Designing a minibinder against TusB

The site on TusB, a protein from Vibrionaceae, poses a mixed chemical problem: hydrophobic side chains lie right beside acidic ones. A binder has to cover the greasy surface while leaving the neighboring carboxylates access to water or to a polar partner.

Target sequence: MLHIVKSLNKLDLALQYRLNGDDILLVESATYAGNPKYYRHALLKRVLDNVFLLEEDVIARGILNLISDHISLISFDDFVELTAKHAQSISW

Starting binder, 85 residues: GKKLSKGAQSDLIEIIAMGFFLLSEEGKKSVSKEELDDMEENFKNYKKKYKGVKADSEEDKILYKAILRAANAALKVIKILKKKQ

Folding the sequences together gives this model.
Amino acid sequence: MLHIVKSLNKLDLALQYRLNGDDILLVESATYAGNPKYYRHALLKRVLDNVFLLEEDVIARGILNLISDHISLISFDDFVELTAKHAQSISW
Amino acid sequence: GKKLSKGAQSDLIEIIAMGFFLLSEEGKKSVSKEELDDMEENFKNYKKKYKGVKADSEEDKILYKAILRAANAALKVIKILKKKQ
């Protein structure tokens, strides 16, 4: 399953709902969780292989230079292809 | 960043929001062929607006390239949705 997380206040719940093999895509304001200064940034450590930030939202919000090098960015074009990998998605 | 064009930031945010809407369950159910044609024209216009535009900063250069890539990806989504109609 693909989890699309749109806000920071839903990240904790999305992580609790996540099963092994699920991917997490952070979009909109939730992309700030990629900043190590975000107080709950450490939540992402358990899922680094499956968490992604939408590159276009990071760029548009001007936070590209704040994002941890350990977290993968994917483009919207890559996201369209990622939807073919998962049978279902859920938005948070 | 420090020299980002506000108009270009807004344009990228809009393209991405429209792209996500089109991929959503609501978008798949509710968007007519006429609306798809209108959105396709809008994405093509975004490409024309930013194609070949010189950026004053490295940050704006990255932003303009992201707009072009996002618009192209949104057009791919439009093509997919039109085949299902």
């Amino acid at each position: 399953m693909l989890h699309i997380v749109k806000s920071l206040n839903k990240l904790d719940l999305a992580l609790q709902y996540r099963l092994n093999g699920d991917d997490i895509l952070l979009v909109e304001s939730a992309t700030y969780a990629g900043n190590p200064k975000y107080y709950r940034h450490a939540l992402l450590k358990r899922v680094l292989d499956n968490v992604f930030l939408l590159e276009e939202d990071v760029i548009a919000r001007g936070i590209l230079n704040l994002i941890s090098d350990h977290i993968s960015l994917i483009s919207f074009d890559d996201f369209v292809e990622l939807t073919a990998k998962h049978a279902q998605s859920i938005s948070w | 960043g420090k020299k980002l064009s506000k108009g270009a930031q807004s344009d990228l945010i809009e393209i991405i929001a429209m792209g996500f809407f089109l991929l959503s369950e609501e978008g798949k159910k509710s968007v007519s062929k006429e609306e798809l044609d209108d959105m396709e024209e809008n994405f093509k216009n975004y490409k024309k607006k930013y194609k070949g535009v010189k950026a004053d900063s490295e940050e704006d250069k990255i932003l303009y390239k992201a707009i072009l890539r996002a618009a192209n990806a949104a057009l791919k989504v439009i093509k997919i949705l039109k085949k299902k109609q």

The binder presents its first and fourth helices. On helix 1, L12, I13 and I16 lie over target E56, A60 and F76, Q9 hydrogen-bonds to the backbone of target A60, and F20 and L23 reach a hydrophobic patch that includes target F76 and F79. On helix 4, I62, L63 and A66 gather around target I59, A73 rests on target F76 and D77, and R69 and K76 form salt bridges with target E55 and D77, respectively.

All structures here are computer models, and every effect on binding is predicted from them rather than measured. Each mutant is made from the baseline, the best design so far, and compared with it.

1. In silico, the L12K/G19V mutant's affinity falls far below the baseline's. Binder L12 normally packs against target E56 and A60, while G19 only grazes target F76. Lysine brings charge to a packing position and valine adds bulk where there was no side chain. The mutant has no reliable placement on the target, so either could be responsible.

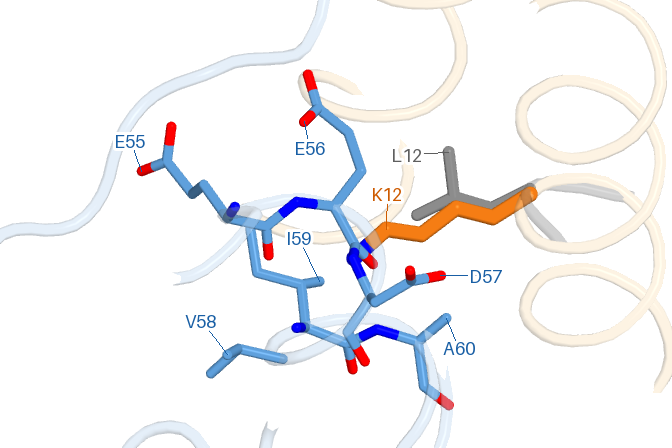
L12K, laid onto the earlier design's pose near target E56, I59 and A60, with the old side chain gray, the new one orange and target residues blue. In every panel, a dashed line is a polar contact in that particular model; the text goes by what most predictions agree on, which may be fewer bonds.

2. With L63F and A73R, affinity is predicted to drop sharply. In the baseline, binder L63 touches target I59, and A73 sits against target F76 and D77. Both replacements are larger and may crowd a close approach between helices, but the binding mode becomes too uncertain to show this.

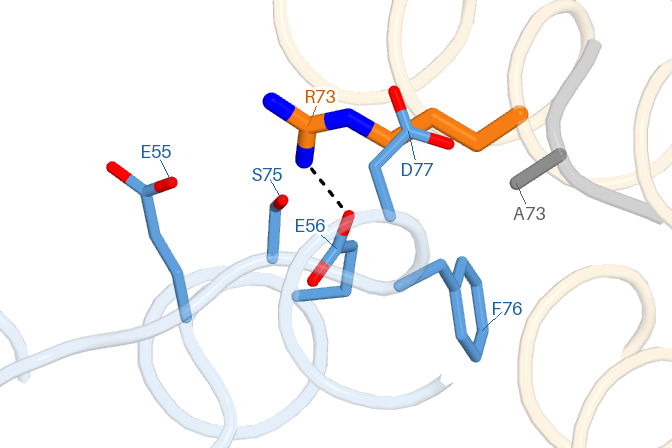
A73R beside target F76 and D77.

3. Under L12Y and I13M, modelled binding is much worse. Binder L12 and I13 both lie on target A60, whose small side chain lets a partner come close. A tyrosine ring may be awkward there, although without a trustworthy pose its effect cannot be separated from the methionine's.

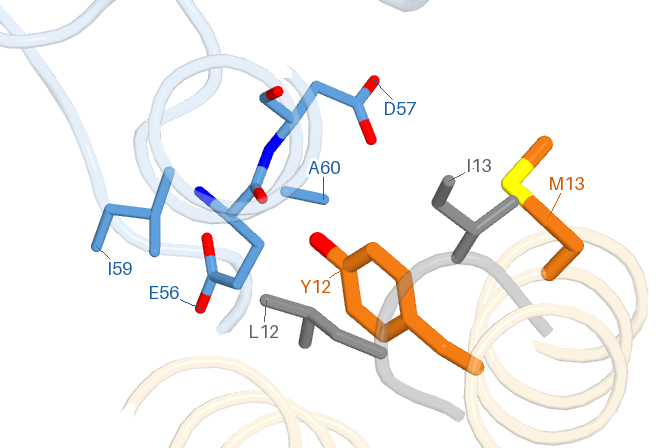
L12Y and I13M near target E56 and A60.

4. The L4F/G19S mutant's computed affinity declines steeply. Binder L4, in a loop, only brushes target I59 and G62, and G19 is just as lightly engaged with target F76. No dependable complex emerges, and such faint original contacts do not explain so large a loss.

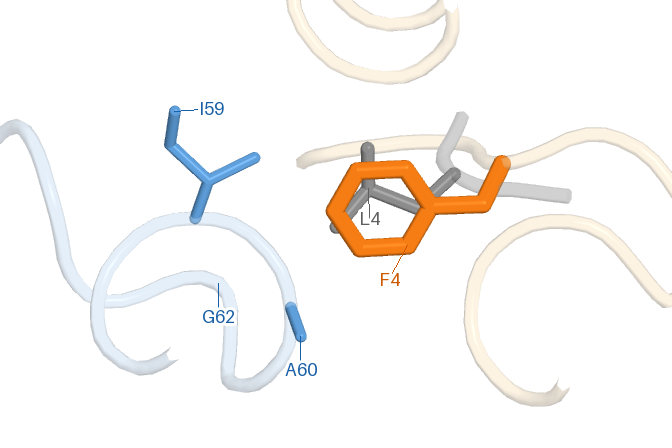
L4F near target I59, A60 and G62.

5. Given L63R and K76R, affinity will probably decrease. Binder R63 still packs on target I59 and adds hydrogen bonds to the backbone of I59 and A60, while R76 keeps the salt bridge to target D77. However, binder Q9 trades its hydrogen bond to target A60 for simple packing, and A73 loses touch with target D77. New hydrogen bonds need not bring a net gain when the surrounding contacts shift.

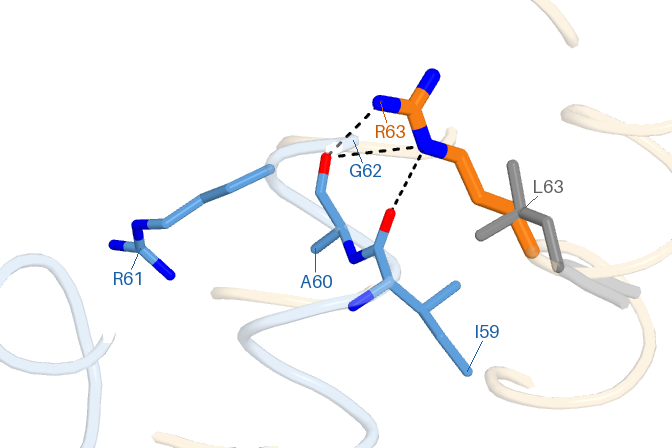
L63R alongside target I59, A60, R61 and G62.

6. Under L12N alone, predicted binding is far weaker, and the binder finds no convincing position. This single mutation shows that position 12 matters. Leucine covers target A60 and part of E56, and the shorter, polar asparagine presumably makes a poor substitute for that hydrocarbon surface.

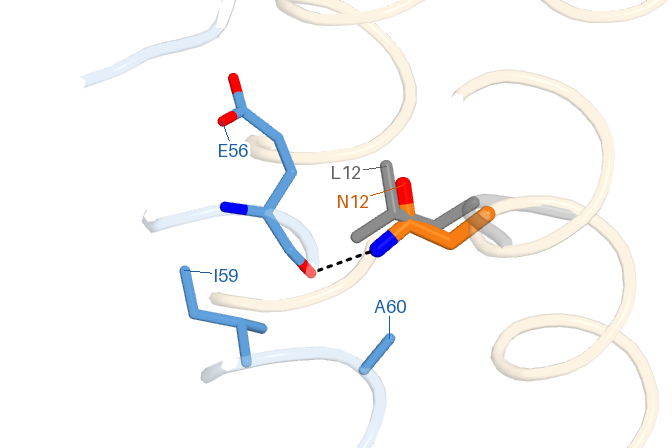
L12N near target E56, I59 and A60.

7. In silico, the R69L/V77T mutant loses a great deal of affinity. Leucine cannot reproduce the salt bridge from binder R69 to target E55, and threonine adds polarity where binder V77 skims target V80. The lost charge is the more obvious suspect, but the mutations come together and yield no credible pose.

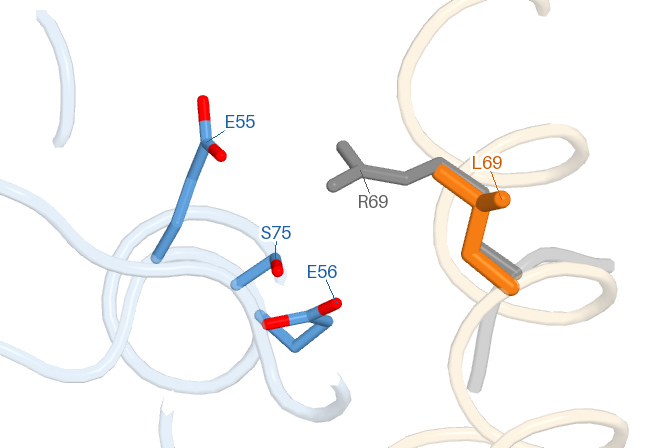
R69L near target E55, E56 and S75.

8. With L4M and A73L, a large decrease in affinity is expected. Binder L4 is peripheral, whereas A73 lies directly against target F76 and D77. As in mutant 2, enlarging that alanine coincides with the loss of a well-defined complex. This suggests limited room, though each mutant carries another change.

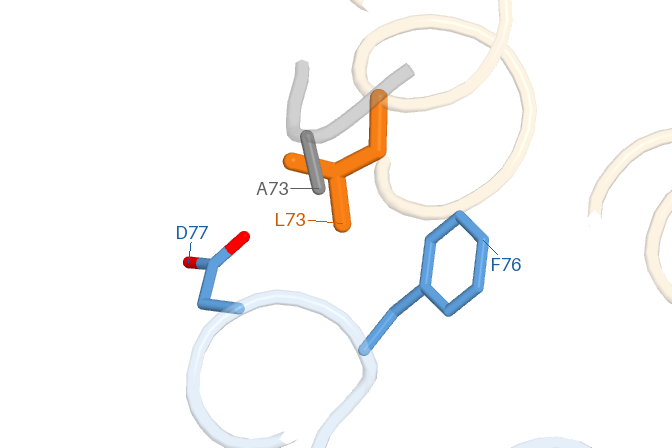
A73L next to target F76 and D77.

9. Under L63M and A70N, computed binding is much poorer. Methionine replaces the binder leucine on target I59 with a more flexible chain, and asparagine puts an amide where binder A70 lightly touches target E56 and F76. That amide might be hard to satisfy beside an aromatic ring, but the arrangement is too uncertain to assign blame.

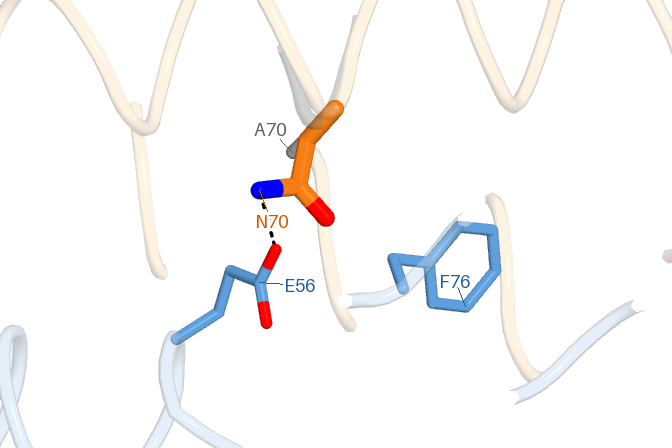
A70N near target E56 and F76.

10. The K76N mutant's modelled affinity declines relative to the baseline. Binder K76 reaches target D77 to form a salt bridge, whereas the short, neutral asparagine holds no lasting contact with the target. The hydrogen bond from binder Q9 to target A60 also disappears. Losing the charge pair is the likeliest cause.

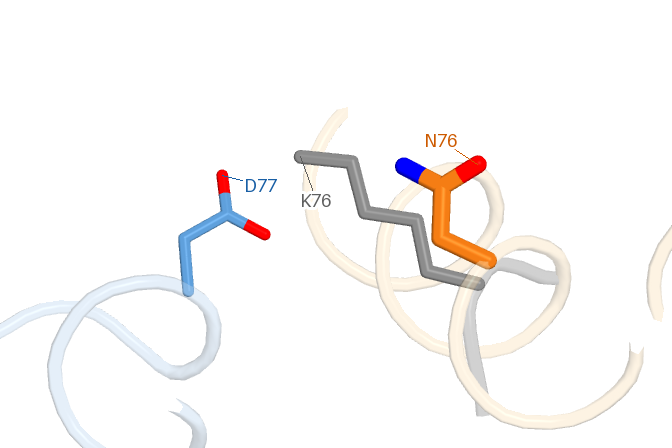
K76N and target D77.

11. In the event of R69Q, affinity will probably decrease. Glutamine is polar and fairly long, yet it makes no persistent contact in place of binder R69's salt bridge to target E55. Binder L12 picks up packing on target I59, evidently not enough to compensate. Polarity alone seems insufficient opposite this carboxylate.

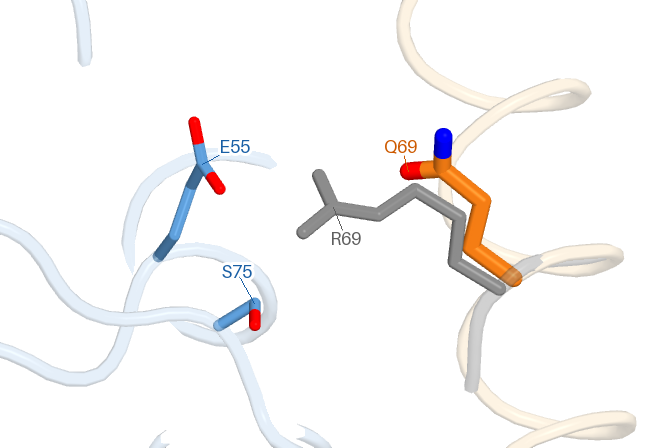
R69Q near target E55 and S75.

12. Under I13K and D60N, predicted binding is better, and this mutant becomes the baseline. Binder K13 keeps the isoleucine's contact with target A60 and extends along target R61, despite bringing like charges together. Binder residue 60 has no stable target contact as either aspartate or asparagine. Both mutations make the binder more positive, which may suit an acidic site, but neither can be credited separately.

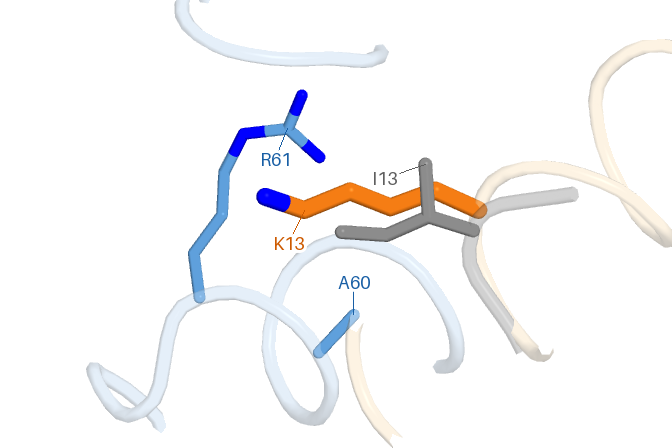
I13K beside target A60 and R61.

13. In silico, L12Y leaves affinity far below that of the new baseline, with no reliable binding mode. The tyrosine now comes without I13M, so it is enough by itself to cause a large loss in this background. The space that binder L12 fills against target E56 and A60 probably cannot take a broad ring with a hydroxyl.

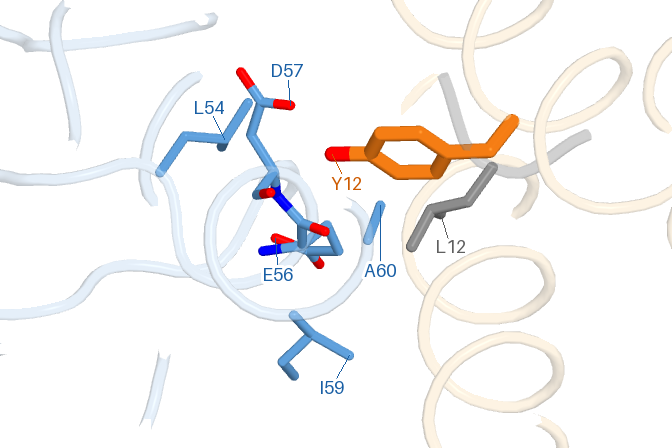
L12Y near target E56, D57, I59 and A60.

14. With A66S and A70I, affinity is expected to fall. Binder I70 packs on target E56 and F76, which alanine hardly reached, but S66 only grazes target E56 and I59, where A66 packed on I59. Binder L63 also loses target I59, and I16 moves from target F76 to D57. Filling one gap appears to come at the cost of the fit around target I59, although the mutations' shares are unknown.

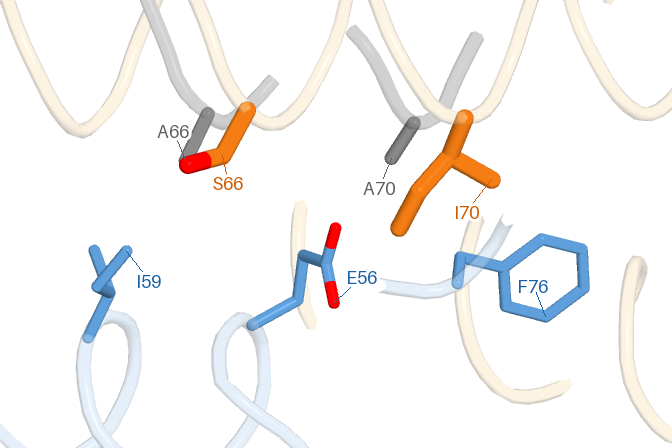
A70I and A66S near target E56, I59 and F76.

15. Under L23Y and A73K, modelled binding is far worse. Binder Y23 retains the leucine's contacts with target F76, F79 and V80. Binder K73 forms a salt bridge with target D77, but gives up the alanine's packing on target F76, and binder K76 loses its own bridge to D77. The new lysine thus seems to displace an existing partner. Farther away, binder K13 slips off target A60.

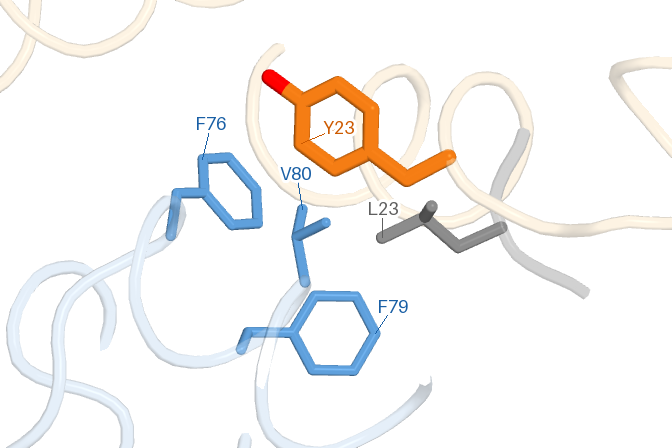
L23Y against target F76, F79 and V80.

16. The L4M/L12V mutant's computed affinity is lower than the baseline's. Binder M4 now packs on target G62, and V12 touches target E56 and A60, just as leucine does. The contacts offer no clear explanation, though the shorter valine may fill the space less well. It is the only replacement at position 12 to keep a defined pose, consistent with a preference for aliphatic side chains.

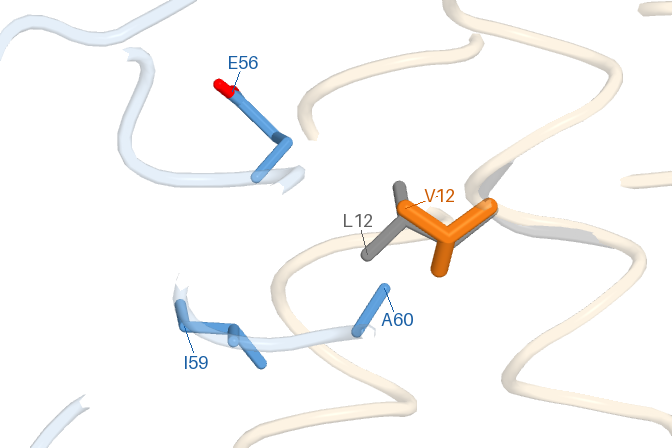
L12V near target E56, I59 and A60.

17. Given G19V and L23Y, affinity will probably go down. Binder V19 packs on target F76, as glycine scarcely could, and binder A70 gains that contact too. Binder Y23 keeps target F79 but leaves F76 and V80 for T83. Position 19 can evidently hold a side chain in this background, yet the added packing may not make up for the shift at position 23.

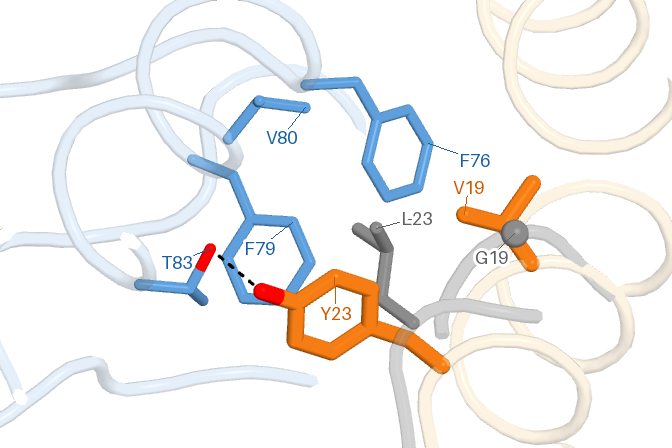
L23Y and G19V among target F76, F79, V80 and T83.

18. Under L63R and R69K, predicted binding is much weaker. Binder R63 again packs on target I59 and hydrogen-bonds to the backbone of I59 and A60. Binder K69 keeps a positive charge but loses the salt bridge, making only glancing contact with target E55, S75 and D77. Arginine's reach and broad guanidinium group may therefore matter at 69, although L63R could contribute to the loss.

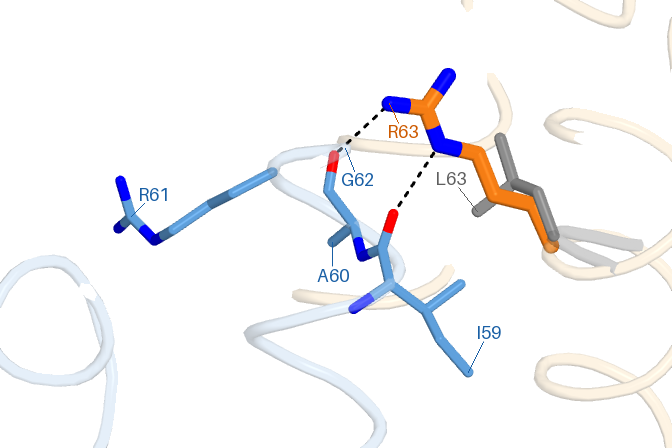
L63R near target I59 and A60.

19. In silico, the F20L mutant's affinity improves over the baseline, and the mutation is kept. Binder F20 contacts target I4, L25, V27, L54 and F79. Leucine retains V27 and F79, releases the others and adds target E28, while binder I16 gains target D57. The smaller side chain may let the helix settle more comfortably, since a wider spread of contacts need not mean a better fit.

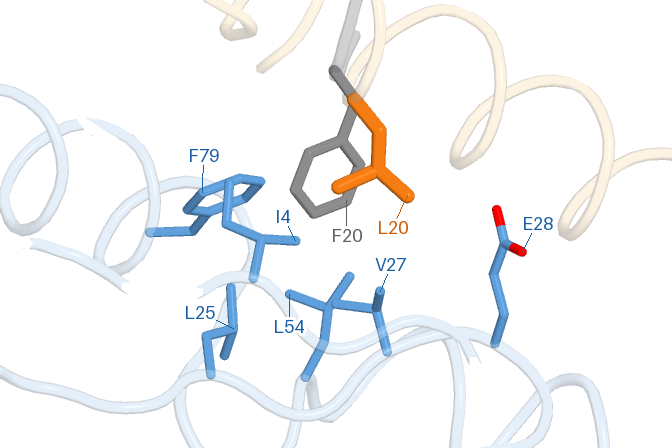
F20L among target I4, L25, V27, E28, L54 and F79.

The best design overall is mutant 19, which carries I13K, F20L and D60N. It is predicted to bind far better than the starting design, and its interface is modelled with confidence.

Final sequence: GKKLSKGAQSDLKEIIAMGLFLLSEEGKKSVSKEELDDMEENFKNYKKKYKGVKADSEENKILYKAILRAANAALKVIKILKKKQ

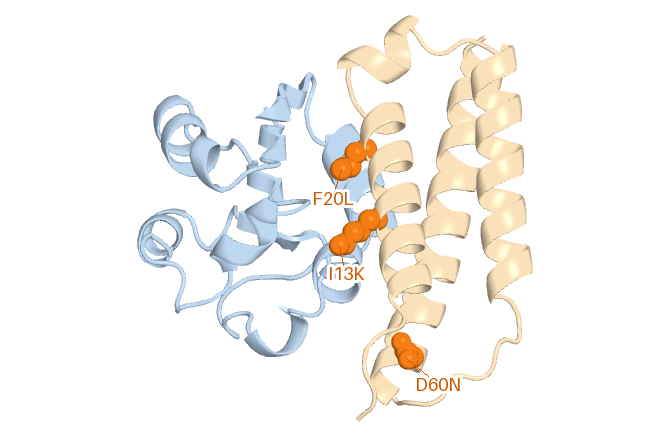
The whole final complex, with the target pale blue, the binder pale orange and side chains that differ from the start as orange spheres.

For this target, the predictions favor a core of modestly sized aliphatic side chains. On helix 1, that means leucine at 12 against target E56 and A60, leucine over phenylalanine at 20 against target V27 and F79, and leucine at 23 against target F76 and F79. On helix 4, they favor keeping L63 and A66 on target I59, and a small alanine at 73 against target F76 and D77. Binder Q9, I16 and I62 also contribute contacts, but were never varied.

Around that core, the predictions favor long, positive side chains: arginine at 69, which pairs with target E55 and E56 in the final model, and lysine at 76 for target D77. Lysine at 13 and asparagine at 60 are supported only as a pair.

The models argue against polar or aromatic residues at 12 and against removing either salt bridge. More tentatively, because the evidence comes from double mutants, they discourage bulk at 73, tyrosine at 23 and replacing L63. Extra contacts that disturb existing ones tend to go with weaker predicted binding.